The starting design is an antibody Fv set against a mostly helical face of a 4-oxalocrotonate tautomerase protein from leotiomyceta. All structures and binding effects here are model predictions, not experimental findings.

Target: MPIWSFKYSRDALSEPDKVDLAKDITQLYTSVGLPAFYVNVQFFEMGPTDMLVGGESRSNFVNLSIVHIARTFKTETDRSDFLKKVDLILERFRNKGLDWEYFVVETLRQQWKINGMYPPLASSDEEKEWARLNRPVEHNRAHLPPLL

Starting design: VH: DVQLQESGPSLVKPSQTLSLTCSVTGDSIIFNSWSWIRKFPGNRLEYMGYVTVFGSTSYNPSLKSRISITRDTSKNQYYLDLNSVTTEDTATYYCANRDLDYWGQGTLVTVSA VL: DIVLTQSPATLSVTPGNSVSLSCRASQSVKKALHWYQQKSHESPRLLIKYSSRRASGIPSRFRGRGRGTRFRLSINSVETEDFGMYFCQQDRNTPFTFGGGTKLEIK

The predicted pose of the binder on its target:
């Protein structure tokens, strides 16, 4: 489950900017089979003293945290390909005169729940059903996905 | 430098589809969101819509289901299709990036019987 | 839709004098208000981004100010090359909209 949290300088991103980012970010993950509702995009407007960089207020900065729950990069090529796609999404900030920084955090599958359920294994038939319906489906709560 | 060039017919009959191409040179279109703007007789500008980096679209509600903006990254081109045109669609059509930093030269399209 | 109202519609000025153009928004656009110049037979050219930020290559005689609903473009010591149409544009909300324009012409 990807969570993208944007902390941005006041007025740096408009409402359409946020909607466009959320759509492109969602497509990044749905194109590889994730349910769209797994993709969580959050925006936090930062006042002049809410975000200080090098001890100074910034009017033109965006900090992005990307959390991948139950996802790791298996190869360097997979990681590099993902970062290239992130860079494509974020390139829009260059023409707006913004500086930006991002990083990726990976977390454990066994510490992830949706509506009190453990989500299905990646690429399983159950996950494909959740993707098709774009919502979680109640199932036997005794089913726990193994760690891979 | 990024350059944009519109191409397509200069005359379209009412009820037909107006189809335009924007050719982009100097950068890959995958790095931007791309738009169509038109200028009517009398100097009124209308922002028609745009397509985002991964293909999502935002259209002016005044154009509703008549407008489609698509792209072909292998040709470094993006397109406008405007269905069911009337004489009120006569305008100079511009391609540009979403934020309007770069504009094409414009192409006059006349809708006439 | 956010309506941008520009005034005056036409502004006649002798070169060397200074002018100020107005753009009023029907609701707040914060600082998401941009200014373009268009001369005859040319494409629009970006002058000012985000109310007050001059685009690259734009002379310092062009200055923008304002926020919310009221914006102004000032041109100090107008030069002959400055005559043409001026448009404000907002991208705070979709659909993005333009003002009706101000024609700057020689007196």

Numbering is sequential along each chain. Binder residues are marked VH or VL, and unmarked residues are the target's. VH I30, F31, V53 and F54 gather around L88, with VH F54 also reaching L28 and I89. VH Y50, T52 and R98 make polar contacts with the acidic D17, D20 and D24, and VH N32 hydrogen-bonds to N95. VL contacts D11, P16 and K96.

## Step 1: CDR-H2, L2 and L3

With VH G55P + VH S56D + VL R53W + VL T94L, predicted binding comes out far weaker than for the starting design. The variant cannot be placed reliably. Proline may strain CDR-H2, and aspartate near D24 may be repelled, but neither effect is isolated.

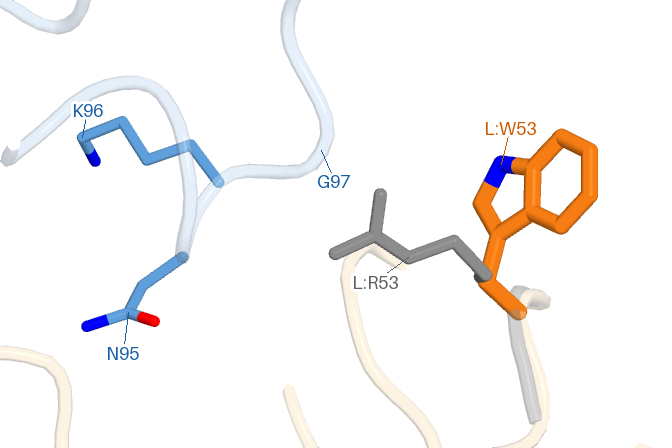
VL R53W overlaid on the earlier pose near N95, K96 and G97, with the old side chain gray, the new one orange and target residues blue. Here and below, any dashes link polar atoms that lie close in one sampled model; a bond that most other predictions lack is treated as absent in the text.

## Step 2: VL 50 and 91

The VL Y50F + VL D91Y variant is modelled as a far worse binder than the running best. Phenylalanine lacks the hydroxyl that bonded to K96, and the salt bridge from VH D99 to that lysine also goes. VL Y91 only grazes P16, so its bulk seems to add little.

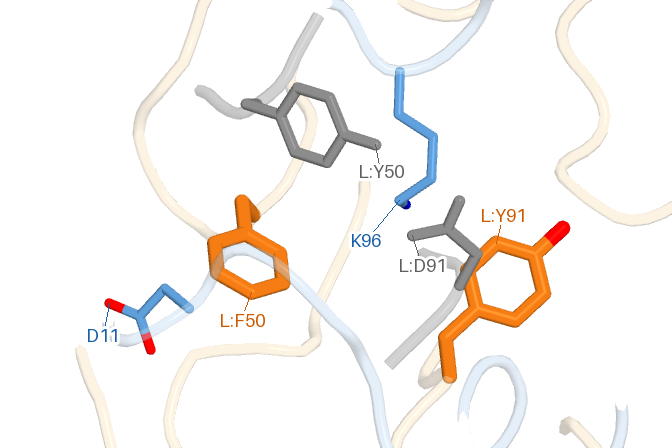
VL D91Y and VL Y50F with D11 and K96.

## Step 3: VH 54

As a result of VH F54L, predicted affinity roughly holds. The smaller leucine keeps D24 and I89 but loses Q27, L28 and L88. New hydrogen bonds from VH S56 to D24 and from the VH T57 backbone to K23 may compensate. Neither this nor any earlier substitution is kept.

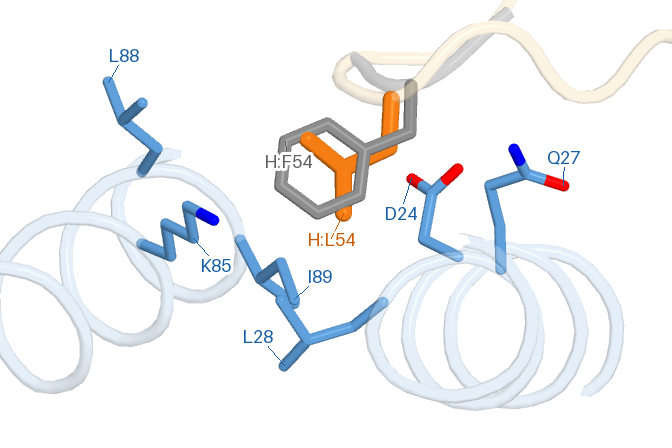
VH F54L among D24, Q27, L28, L88 and I89.

## Step 4: CDR-H3 and L2

There is reason to expect that VH R98K + VH D101E + VL Y50N + VL R53L makes binding far weaker. No dependable complex emerges. Lysine may not span D17 and D20 as arginine does, and both VL residues that bonded to K96 change too.

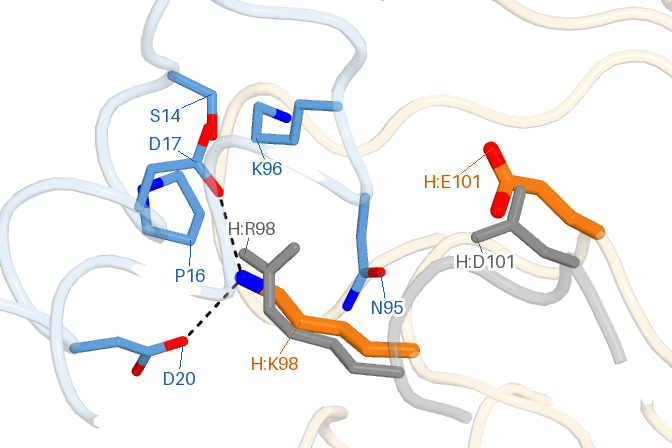
VH R98K and VH D101E near D17, D20, N95 and K96.

## Step 5: VH 54 and 56, VL 53 and 92

With VH F54W + VH S56K + VL R53D + VL R92L, computed binding comes out far weaker, and the Fv's position is uncertain. Tryptophan may crowd the L28/L88/I89 patch, and the new lysine may repel K23, though the causes cannot be separated.

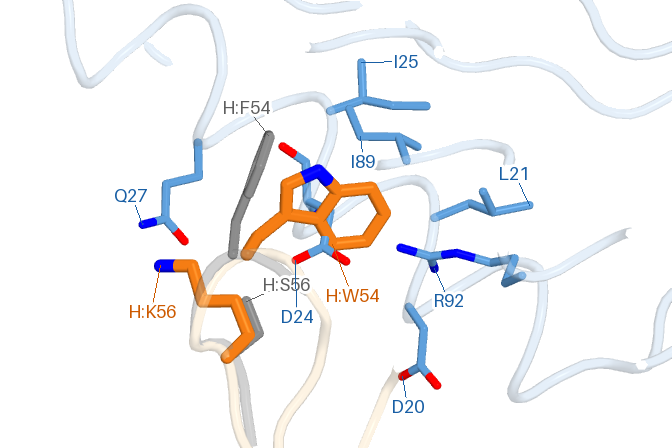
VH F54W and VH S56K overlaid on the earlier pose near D24, Q27 and I89.

## Step 6: VH 56

The VH S56V variant is predicted to be about as good a binder as the running best. Valine rests against K23 as serine did, suggesting that a small uncharged side chain suffices here. The starting design remains the running best.

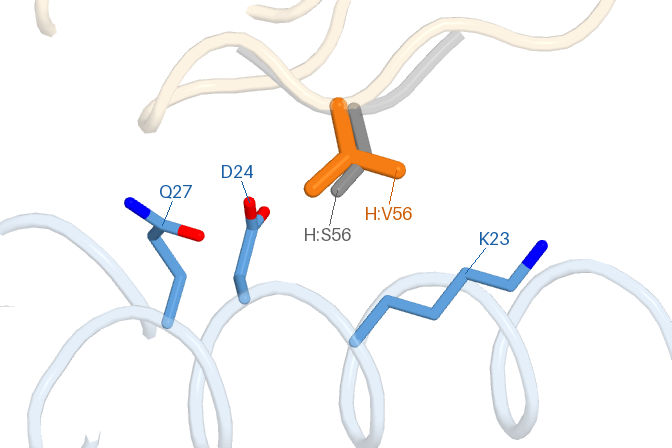
VH S56V beside K23, D24 and Q27.

## Step 7: VH 31

As a result of VH F31Y, predicted affinity increases. The ring stays against L88 but loses E91, while VH F54 gains contact with K85. A hydroxyl may suit this polar border of the hydrophobic patch, although the contacts do not clearly explain the gain. VH F31Y is carried forward.

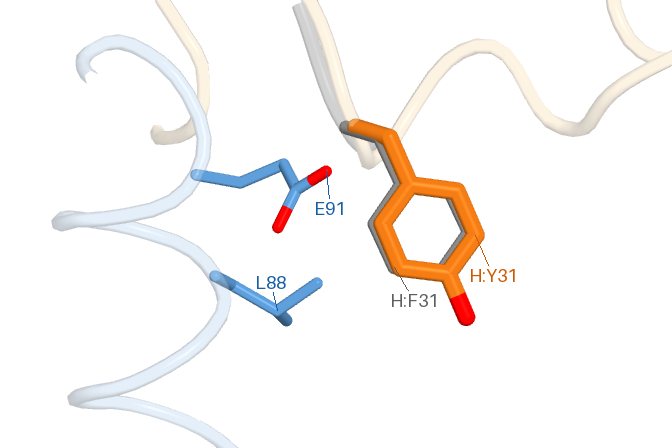
VH F31Y beside L88 and E91.

## Step 8: VH 54 and VL 96

VH F54L + VL F96Y is expected to make binding neither stronger nor weaker. VL Y96 lies against P16 as phenylalanine did, while VH L54 gives up L28 and K85. The Fv moves, and VH I30 and Y31 leave L88, a loss perhaps offset by new CDR-H2 hydrogen bonds to K23 and D24. The pair is not kept.

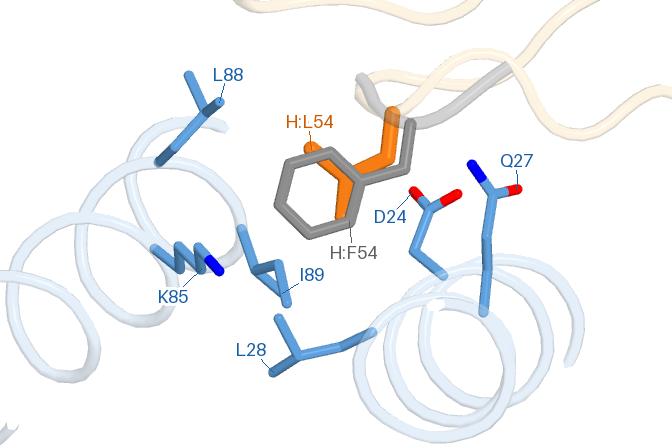
VH F54L with D24, L28, K85, L88 and I89.

## Step 9: VH 56 and CDR-L3

With VH S56V + VL D91S + VL R92K + VL F96Y, modelled binding comes out weaker than for the running best. VL K92 forms a salt bridge with E15, which arginine only brushed, and VH V56 reaches Q27. However, the Fv settles differently, and VH V53 trades L88 for R92. The added contacts apparently do not make up for the accompanying changes.

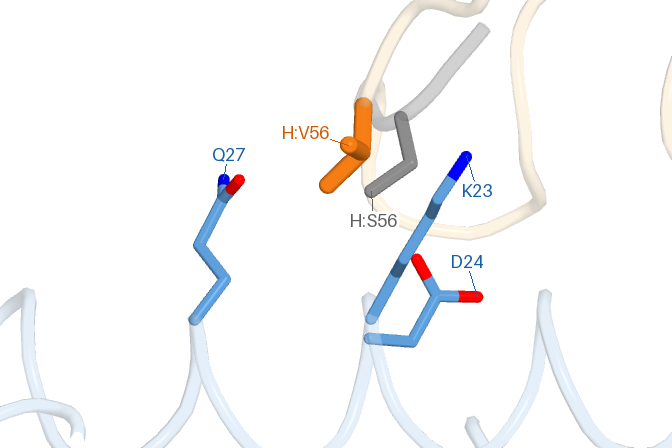
VH S56V near K23, D24 and Q27.

## Step 10: VL 31

The VL K31Y variant is computed to be a worse binder than the running best. The lysine had no persistent target contact, and tyrosine merely skims D11. Polar contacts are gained elsewhere while VH F54 leaves K85, so the contacts offer no clear explanation. The positive charge may have helped near this acidic residue.

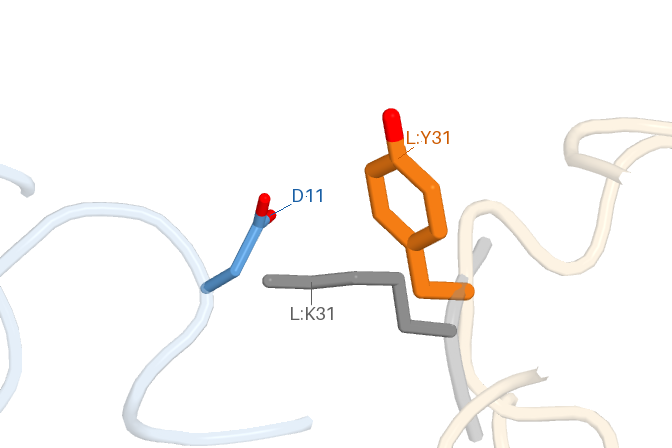
VL K31Y near D11.

## Step 11: VH 30 and 98, VL 30 and 96

As a result of VH I30L + VH R98E + VL K30Y + VL F96L, predicted affinity falls sharply, with no credible placement. Glutamate puts negative charge where arginine paired with D17 and D20, and VL Y30 cannot keep the salt bridge to D11. Poorer charge matching is a plausible cause, though it is not tested alone.

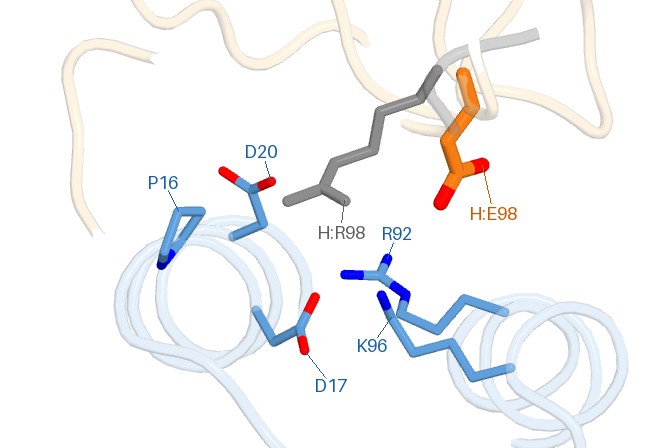
VH R98E near P16, D17 and D20.

## Step 12: VL 91

There is reason to expect that VL D91A makes binding weaker. Aspartate only grazed S14, and alanine grazes S14 and P16, so direct contacts do not account for the loss. The tyrosine and serine variants also fare worse, albeit with other substitutions, so the aspartate may help organize the Fv's loops.

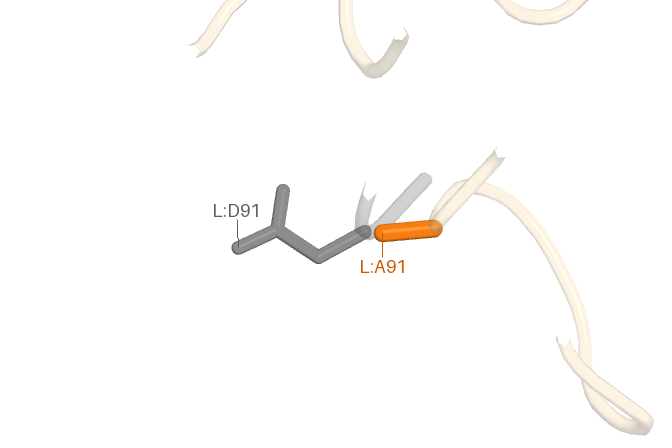
VL D91A, with no target residue close enough to draw.

## Step 13: CDR-H1, H2 and L3

With VH N32H + VH V53P + VL R92K + VL N93T, predicted binding comes out stronger than for the running best. Histidine preserves the hydrogen bond to N95, and proline lies against R92 where valine met L88. VL K92 and T93 replace glancing contacts with a salt bridge and a hydrogen bond to E15, both suited to a carboxylate.

CDR-H2 also gains hydrogen bonds to K23 and D24, while VL K30 loses D11. No single substitution can be credited, and all four are carried forward.

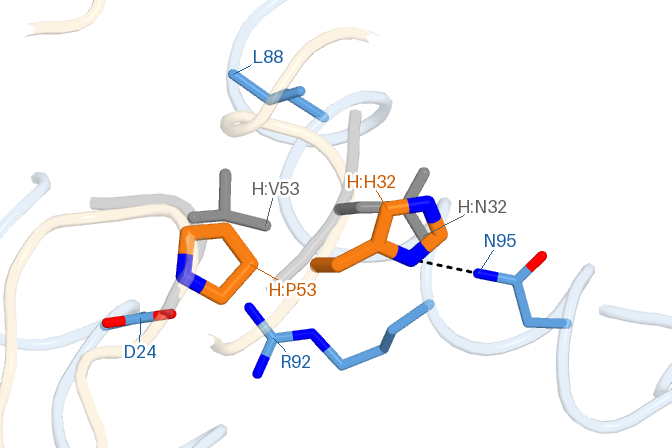
VH V53P and VH N32H with D24, L88, R92 and N95.

## Step 14: VH 54

The VH F54L variant of this new design is modelled as a worse binder than the running best. Leucine keeps the same partners, D24, L88 and I89, but VL T93 loses its hydrogen bond to E15. The contacts explain this only in part, and the contrast with step 3 suggests that leucine's effect depends on the surrounding design.

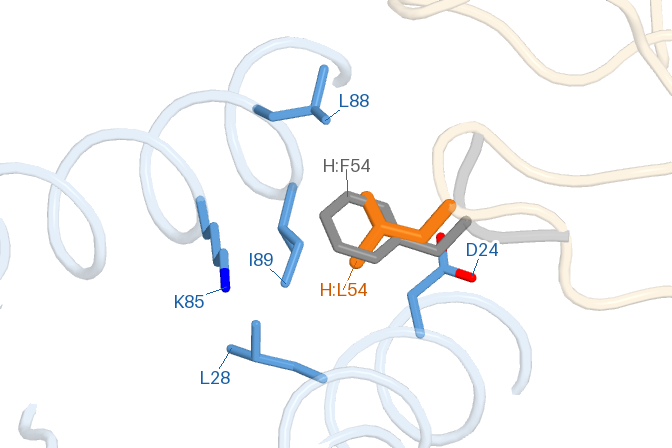
VH F54L near D24, L88 and I89.

## Step 15: The VH loops

As a result of VH Y31K + VH P53N + VH S56E + VH R98Y, predicted affinity drops steeply, and the complex cannot be modelled with confidence. The set removes the aromatic ring beside L88, places an acid near D24 and takes away the charge facing D17 and D20. Any of these could contribute.

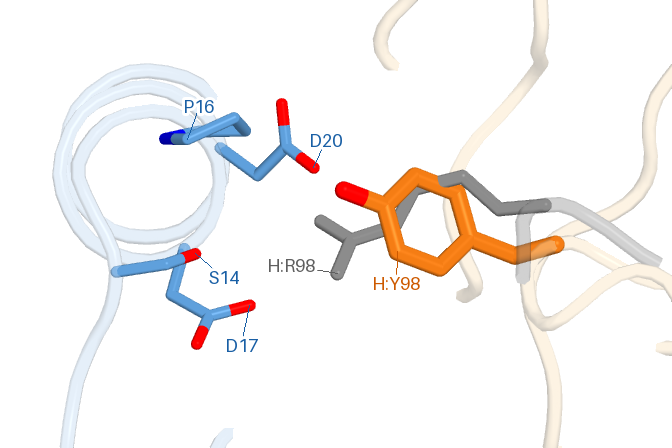
VH R98Y overlaid on the earlier pose near P16, D17 and D20.

## Step 16: VH 54 and 58

VH F54L + VH S58T is expected to make binding stronger. Threonine hydrogen-bonds to K23, which serine scarcely reached. VH L54 retains the contacts of phenylalanine and adds L28 and a backbone hydrogen bond to Q27. Only VH S58T separates this variant from step 14, so it supplies the gain when leucine is present, perhaps by seating CDR-H2 better. Both substitutions are kept.

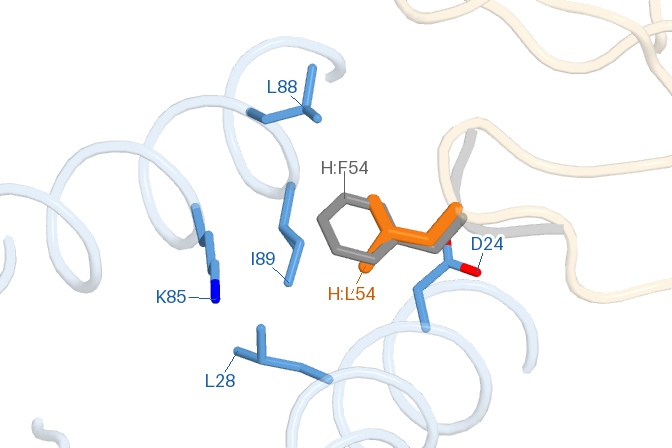
VH F54L among D24, L28, L88 and I89.

## The resulting design

The best design overall comes from step 16 and carries VH F31Y + N32H + V53P + F54L + S58T and VL R92K + N93T. Its interface is confidently modelled, and it is predicted to bind far better than the start.

Final design: VH: DVQLQESGPSLVKPSQTLSLTCSVTGDSIIYHSWSWIRKFPGNRLEYMGYVTPLGSTTYNPSLKSRISITRDTSKNQYYLDLNSVTTEDTATYYCANRDLDYWGQGTLVTVSA VL: DIVLTQSPATLSVTPGNSVSLSCRASQSVKKALHWYQQKSHESPRLLIKYSSRRASGIPSRFRGRGRGTRFRLSINSVETEDFGMYFCQQDKTTPFTFGGGTKLEIK

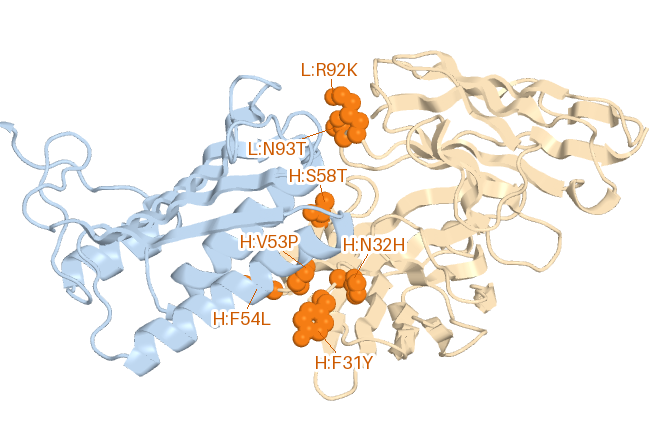
The final complex, with the target pale blue, the binder pale orange and side chains that differ from the start as orange spheres.

The predictions favor hydrophobic cover for L28, L88 and I89, supplied by VH I30, VH Y31 and phenylalanine or leucine at VH 54, the leucine best accompanied by VH T58. Along K23, D24 and Q27, they favor small hydroxyl side chains at VH 52, 56 and 58, although valine is tolerated at VH 56. The acidic residues suit positive charges and hydrogen-bond donors: VH R98 for D17 and D20, VH Y50 for D20, and VL K92 and T93 for E15. VH H32 bonds to N95, while VH P53 and VL F96 rest against R92 and P16.

The predictions argue against replacing VL K31 with tyrosine or removing VL D91, despite their scant contact with the target. Replacing VH R98, charging VH 56 and enlarging VH 54 to tryptophan also look risky, though these are seen only in combination with other substitutions.